# Reshaping a minibinder against the DsbD N-terminal domain

The target is a bacterial protein containing the N-terminal domain of the thiol:disulfide interchange protein DsbD.

Target sequence: MSTIANLRKCKATMSAHLYILLSFLILMPTSQAQFNIRSETGLAESSHRRPLPAEEAFPFSTTRLNPKTIELIFLPAKAHYLYQHRFSFYLKQLEFNKTTSLEAFLPEGIAKTDEFFGAVEVYYDELKILITLPEAIIEKSVILIEYQGCADWGFCYPSRSVAIPIDTL

Starting minibinder, 66 residues: QSVYYFYFYDKNDGEPYEFMFKNKEVMYEFLEALKELLEEEEEEEEESEDEEFFRQMYEQLLEQLQ

Here is the predicted structure of the unmutated complex.
Amino acid sequence: MSTIANLRKCKATMSAHLYILLSFLILMPTSQAQFNIRSETGLAESSHRRPLPAEEAFPFSTTRLNPKTIELIFLPAKAHYLYQHRFSFYLKQLEFNKTTSLEAFLPEGIAKTDEFFGAVEVYYDELKILITLPEAIIEKSVILIEYQGCADWGFCYPSRSVAIPIDTL
Amino acid sequence: QSVYYFYFYDKNDGEPYEFMFKNKEVMYEFLEALKELLEEEEEEEEESEDEEFFRQMYEQLLEQLQ
Repeated sequence: MSTIANLRKCKATMSAHLYILLSFLILMPTSQAQFNIRSETGLAESSHRRPLPAEEAFPFSTTRLNPKTIELIFLPAKAHYLYQHRFSFYLKQLEFNKTTSLEAFLPEGIAKTDEFFGAVEVYYDELKILITLPEAIIEKSVILIEYQGCADWGFCYPSRSVAIPIDTL
Repeated sequence: QSVYYFYFYDKNDGEPYEFMFKNKEVMYEFLEALKELLEEEEEEEEESEDEEFFRQMYEQLLEQLQ
């Protein structure tokens, strides 16, 4: 129940995000022009500060570099940042409901102090993370990626957990 | 300085979404952005799962700010 419900939540959230992105893109071609027009007419502040859906704020991709290494690349949107200390990576074996921490390499971040966590390290730009997989064959497993980020103007998204089936990498 | 929390409860999910805001002004700006998002959905006859999700969020945040 808990494992399947968590996967459905992640899939439903990703589905909802993807659907919203498509709706935004279809409706927003004029919104991109509207933002450009609003910038030209002095409305840039309100357009600039609109919250993005989390998937637009912190898009990421994954690439399997070799059997033991996955490269995770985040591209935060303008004026959005990710907390170094809020990243966690797990391997979840679905049939046994077993979760194991994965080792990852995160680069040095930028020092920042904010109202939410105080003194932290953050990423504003392209972020490449290397995740190390165990050598054993991992059937019916997912990688759980947990992360959290904020908009510079003062709001933080919920912590997110995204599940990626290993057999799709 | 106080941080403002908004716990959004999606009826389709057992876990709340925790949003944090540095002040109420940012919360009101977020509320207005949700309203504008919901008003832009003109081409669909039925409310999608995404529209329902954001509508729930708008209604809960509005109630909290009243």

The site combines the target's G154–C156 strand, its neighbors W153, Y157 and P158, and loops around P51 and F116. The binder approaches with its second strand, where M20 and the nearby loop residue K22 make backbone hydrogen bonds to the target, and with its first helix.

All structures and binding effects here are computed, not measured. Each variant carries swaps in the binder and is compared with the parent, the best design up to that point.

## 1. M20L+D50F

Basically, M20L+D50F pushes predicted binding sharply downward. L20 keeps the backbone bond to target C156 and still touches F116, but loses methionine's contact with F117. In the second helix, position 50 leaves target Y19. The binder also shifts, and either swap could be responsible.

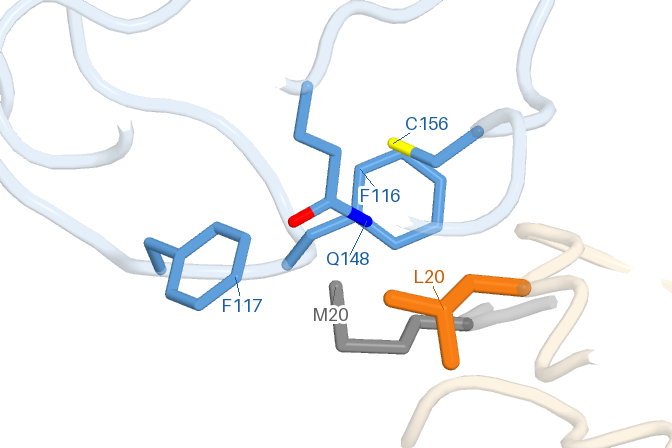
M20L near target F116, F117, Q148 and C156, with the old side chain gray, the new one orange and target residues blue. Each close-up shows one of several predicted models, with close polar atoms joined by dashes; the text counts only contacts that most of the models share.

## 2. K22Q+D50G

For the K22Q+D50G variant, predicted affinity holds steady. Q22 gives up target E115 and W153 but retains the backbone bond to G154, while G50 leaves target Y19. The backbone may matter more than the side chain at 22, although the swaps could offset each other.

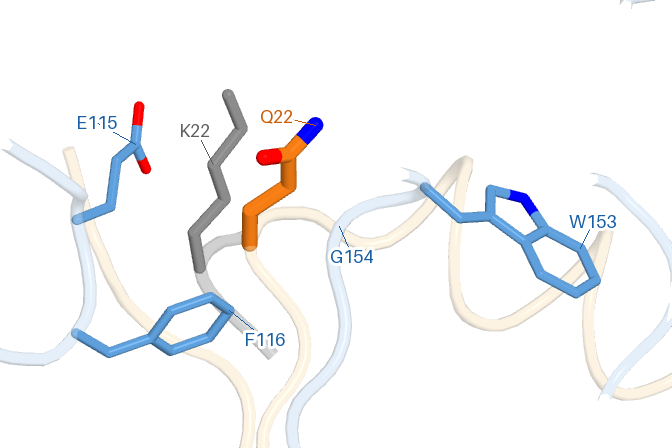
K22Q beside target E115, F116, W153 and G154.

## 3. F21N

Flag on F21N: a large predicted affinity loss. The parent's F21 rests against target F155, whereas the variant cannot be placed reliably. A small polar amide is probably a poor substitute for a ring against this hydrophobic surface.

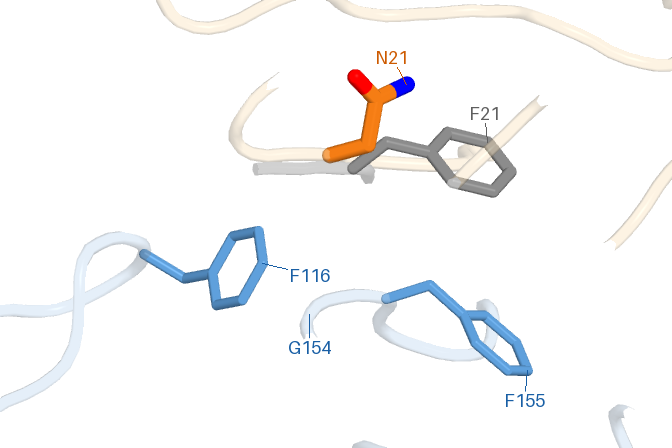
F21N laid onto the parent's pose, near target F116, G154 and F155.

## 4. V26F

The predicted outcome for V26F, relative to the parent, is a heavy loss. V26, in the first helix, sits against target G154, and with phenylalanine no dependable complex emerges. Glycine lets a neighbor approach the backbone closely, likely leaving little room for a ring.

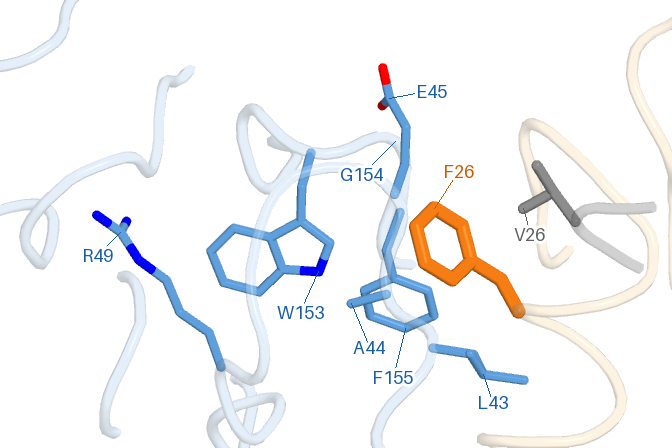
V26F among target residues including R49, W153, G154 and F155.

## 5. F30I

Basically, F30I pushes modelled binding downward. F30 spans target P51 and F155 from the first helix. In the repositioned complex, I30 touches P51 and W153 instead, and binder F19 picks up F155. The shorter, branched side chain probably fills this space less well.

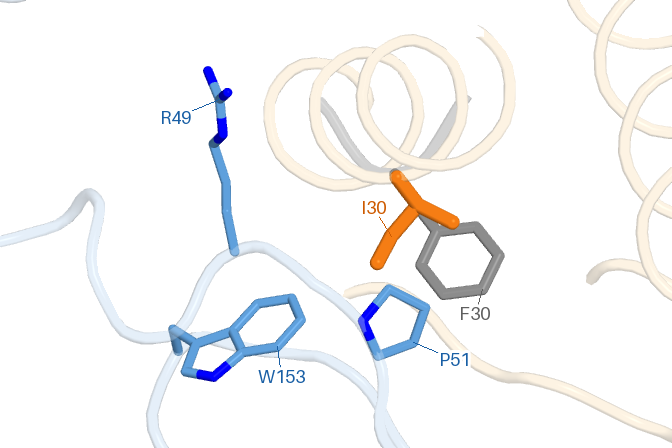
F30I near target R49, P51 and W153, with the old binder laid onto the new pose.

## 6. D50N

For the D50N variant, predicted affinity improves, making it the new parent. The swap removes a negative charge, but N50 loses target Y19 and finds no stable partner, so local contacts do not explain the gain. The binder resettles, which may help: its F19 reaches target Y157, and its E29 hydrogen-bonds to target W153.

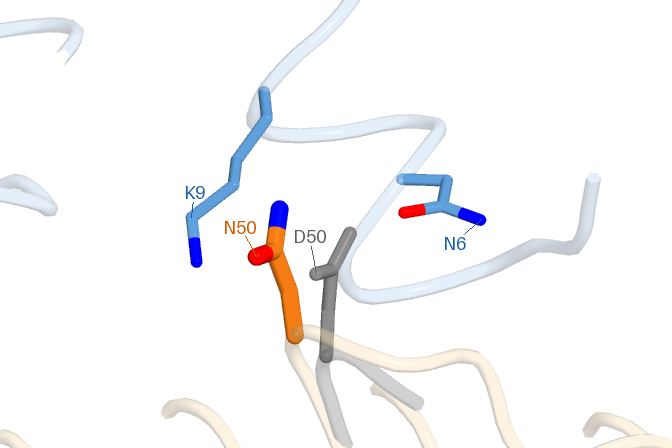
D50N near target N6 and K9, with the old binder laid onto the new pose.

## 7. F19W

Flag on F19W: a predicted affinity gain. On the binder's strand, F19 touches target Y157 and P158, and W19 keeps both while adding F155. The larger ring system plausibly covers more of this aromatic and proline surface. W19 joins N50 in the parent.

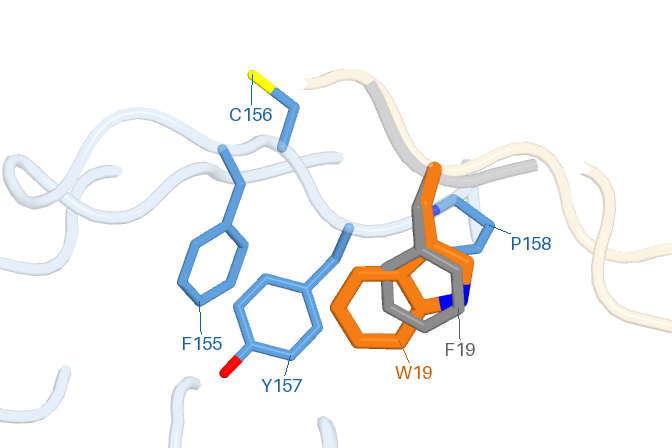
F19W beside target F155, C156, Y157 and P158.

## 8. F30V

Against the parent, the computed outcome for F30V is a large loss. V30 still touches target P51, W153 and F155, but the binder moves, and its E29 and A33 lose W153. As with isoleucine, reduced bulk may be the problem: touching the same partners need not mean filling the same space.

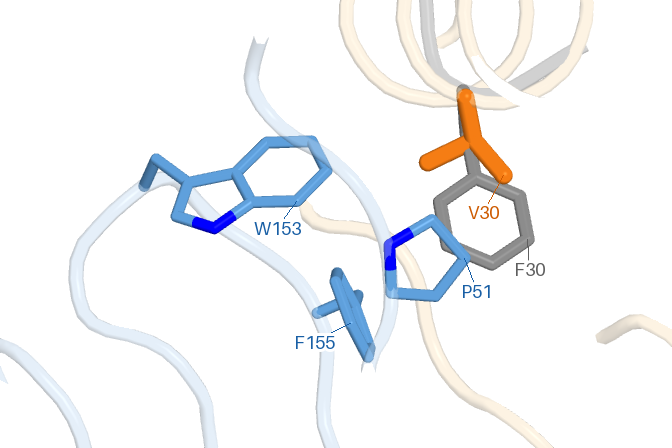
F30V near target P51, W153 and F155, with the old binder laid onto the new pose.

## 9. A33L

Basically, A33L drives predicted binding steeply downward. A33 lies against target P51 and W153, and leucine adds R49. However, binder E29 loses its hydrogen bond and packing with W153, suggesting that the extra bulk displaces the first helix.

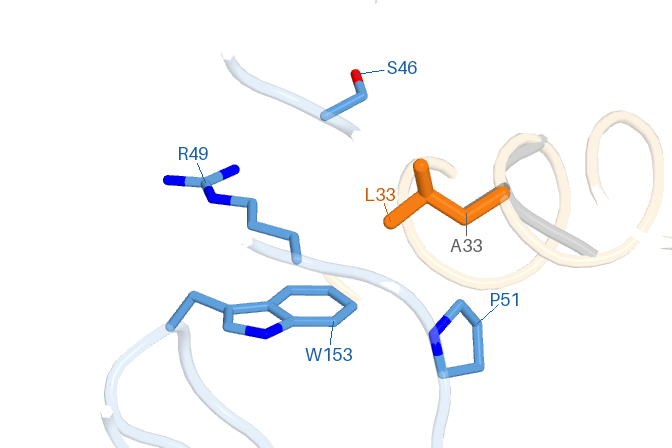
A33L near target S46, R49, P51 and W153, with the old binder laid onto the new pose.

## 10. M20K+F21I

For the M20K+F21I variant, predicted affinity declines severely. K20 keeps its backbone bond but loses packing with target F117 and C156, and I21 only grazes F155. A new salt bridge from binder K22 to target E115 does not compensate. Both swaps plausibly weaken the hydrophobic fit.

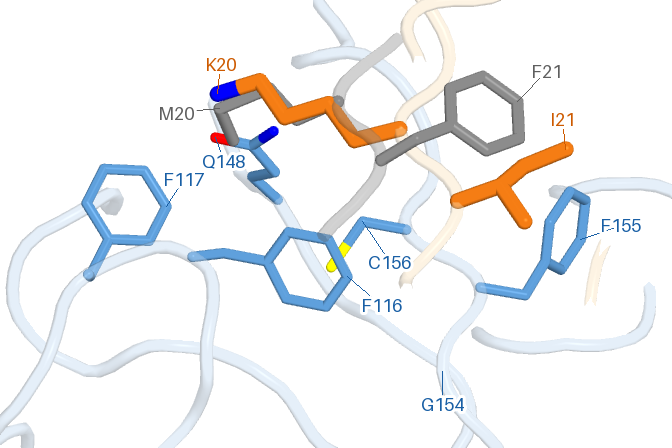
M20K+F21I near target F116, F117, F155 and C156.

## 11. F21L+L37V

Flag on F21L+L37V: a large expected loss of affinity. In the parent, F21 meets target F155 and the first helix's L37 meets target P51. The variant has no trustworthy placement. Both side chains shrink while staying hydrophobic, and their effects cannot be separated.

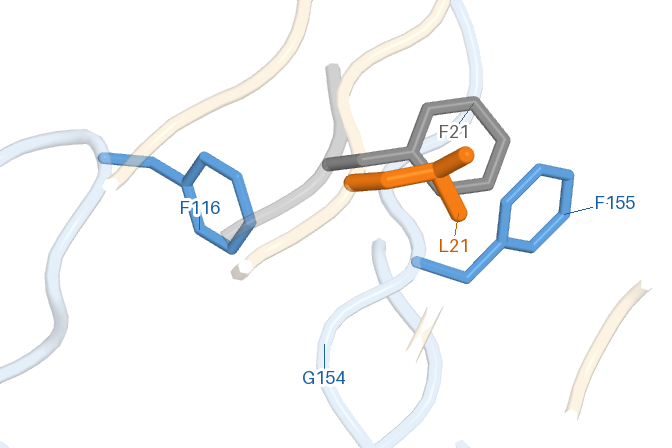
F21L beside target F116, G154 and F155.

## 12. E40A

The predicted outcome for E40A, compared with the parent, is a wash. Although E40 forms a salt bridge with target R50 in the starting design, it has no persistent partner in this parent, and neither does alanine. Its charge appears dispensable here.

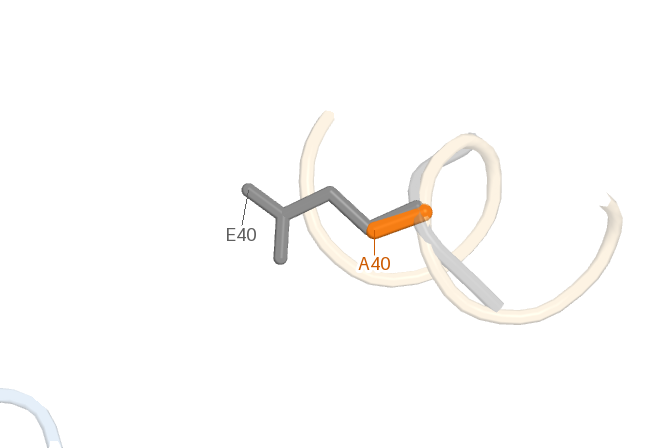
E40A with the old binder laid onto the new pose and no target residue close enough to draw.

## 13. W19M+F54L

Basically, W19M+F54L sends modelled binding far downward. M19 keeps target F155 and P158 but loses Y157. In the second helix, position 54 leaves target P51 and P53 for target I20. Rings stack well against prolines and other rings, so losing either could hurt.

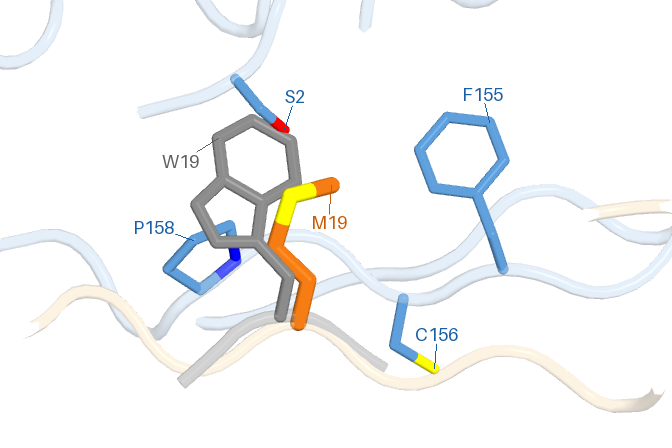
W19M near target S2, F155, C156 and P158, with the old binder laid onto the new pose.

## 14. V3H+M20F

For the V3H+M20F variant, computed affinity declines. The binder's loop residue 3 loses target F116 on becoming the more polar histidine. F20 retains F116 and the backbone bond to C156 but misses F117, as leucine and lysine do. Methionine's flexibility may help it reach, though neither swap is isolated.

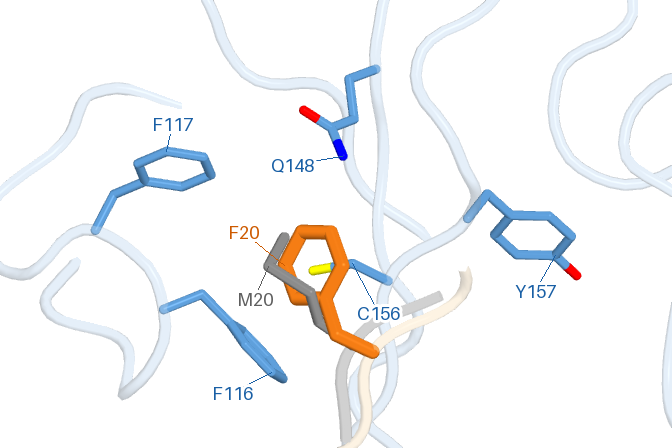
M20F near target F116, F117, Q148, C156 and Y157.

## 15. L34V+F54V

Flag on L34V+F54V: a predicted drop in affinity. L34, in the first helix, and F54 both touch target P51, with F54 also covering P53. Neither valine keeps a lasting contact, and binder E29 loses target W153. The shorter side chains probably leave the proline loop less well covered.

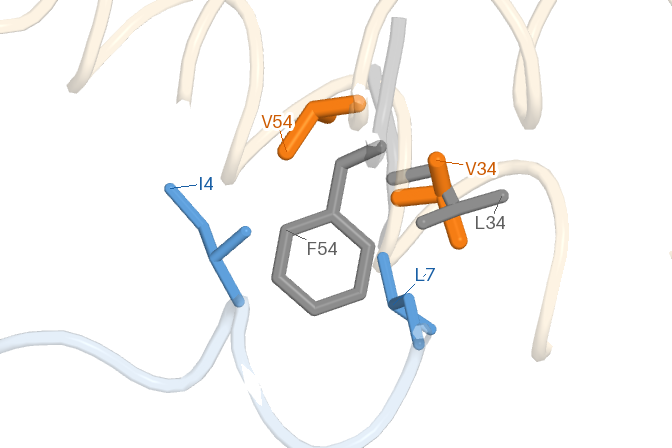
L34V+F54V with target I4 and L7, the old binder laid onto the new pose.

## 16. V26T

With the parent as reference, the modelled outcome for V26T is a wash. Threonine keeps valine's contacts with target W153 and G154 and has nearly the same shape. Alongside V26F, this suggests that size matters more than polarity here. The parent retains valine.

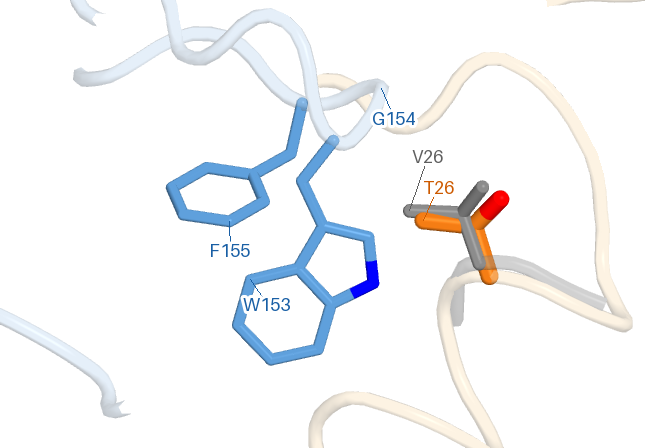
V26T beside target W153, G154 and F155.

## 17. M20F+F21L

Basically, M20F+F21L pushes predicted binding a long way down. The parent's contacts with target F116, F117, F155 and C156 give way to an uncertain placement. M20F still permits a defined complex when paired with V3H, so suspicion falls on F21L, without proof.

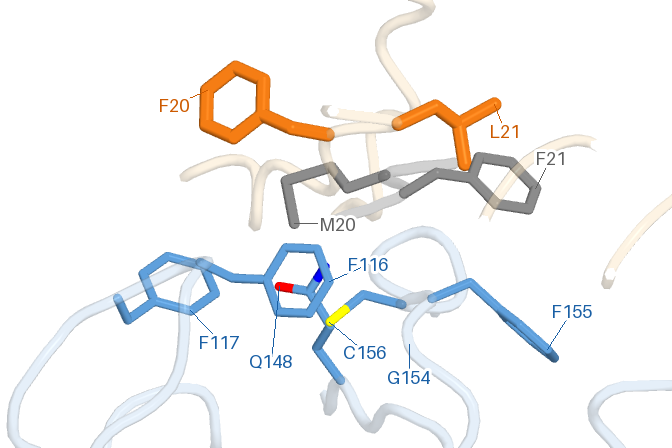
M20F+F21L laid onto the parent's pose, near target F116, F117, F155 and C156.

## 18. V3I+Y17H

For the V3I+Y17H variant, predicted affinity improves, and both swaps enter the parent. The longer I3 keeps target F116 and adds E115. On the strand, H17 preserves tyrosine's contact with target P158, and elsewhere binder F54 gains target L52. Better packing is plausible, but neither swap can take sole credit.

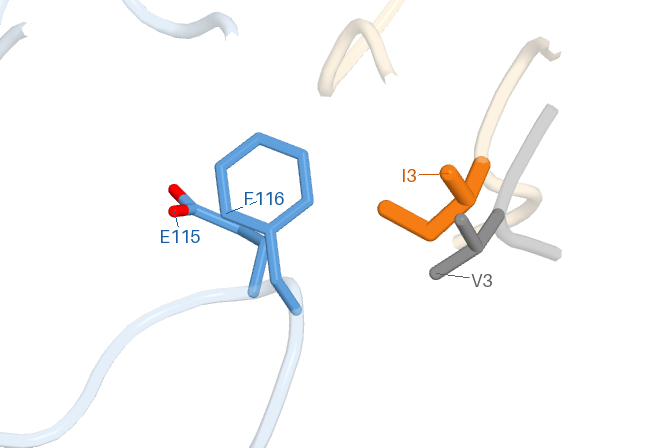
V3I beside target E115 and F116.

## 19. L37I

Flag on L37I: likely no change in predicted affinity. Isoleucine keeps leucine's contacts with target R50 and P51, as suits a hydrophobe of equal size. Binder F53 gains target P53, while binder F54 loses target P51 and L52. The parent keeps L37.

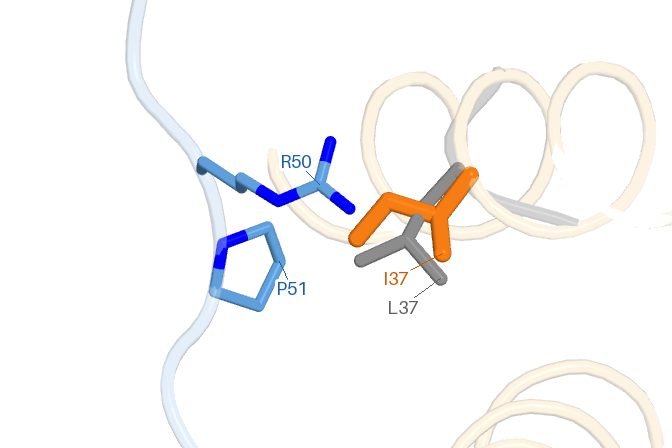
L37I near target R50 and P51, with the old binder laid onto the new pose.

## The resulting design

The best design carries V3I+Y17H+F19W+D50N. Its predicted binding is far better than the start's, and its interface is modelled with confidence. In this model, binder N50 touches target P53 and hydrogen-bonds to E56, contacts not seen when the swap is introduced.

Final sequence: QSIYYFYFYDKNDGEPHEWMFKNKEVMYEFLEALKELLEEEEEEEEESENEEFFRQMYEQLLEQLQ

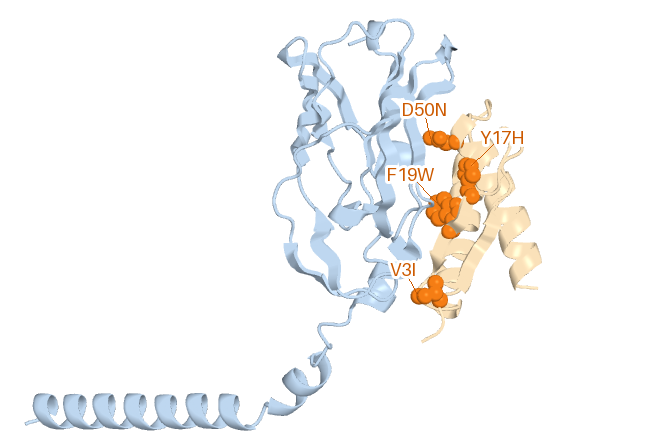
The final complex, with the target pale blue, the binder pale orange and side chains that differ from the start as orange spheres.

## What this target wants

The predictions favor a binder that pairs its backbone with target G154 and C156 and surrounds that pairing with well-fitted hydrophobic side chains. Aromatics carry much of the interface: tryptophan at binder position 19 across target F155, Y157 and P158, phenylalanine at 21 against F155, and phenylalanine at 30 between P51, W153 and F155.

Paired swaps suggest, less firmly, keeping binder M20 and I3 by target F116, and L34, L37 and F54 over the target's proline loop. Binder position 26 suits valine or threonine, 33 suits alanine, and 50 does better with asparagine than aspartate. Binder E29's hydrogen bond to target W153 disappears in several losing variants, so it may be a sign of good seating.

The binder's charges at 22 and 40 appear negotiable. The predictions argue against shrinking the aromatics, putting polar side chains on the strand at 20 or 21, and adding bulk at 26 or 33.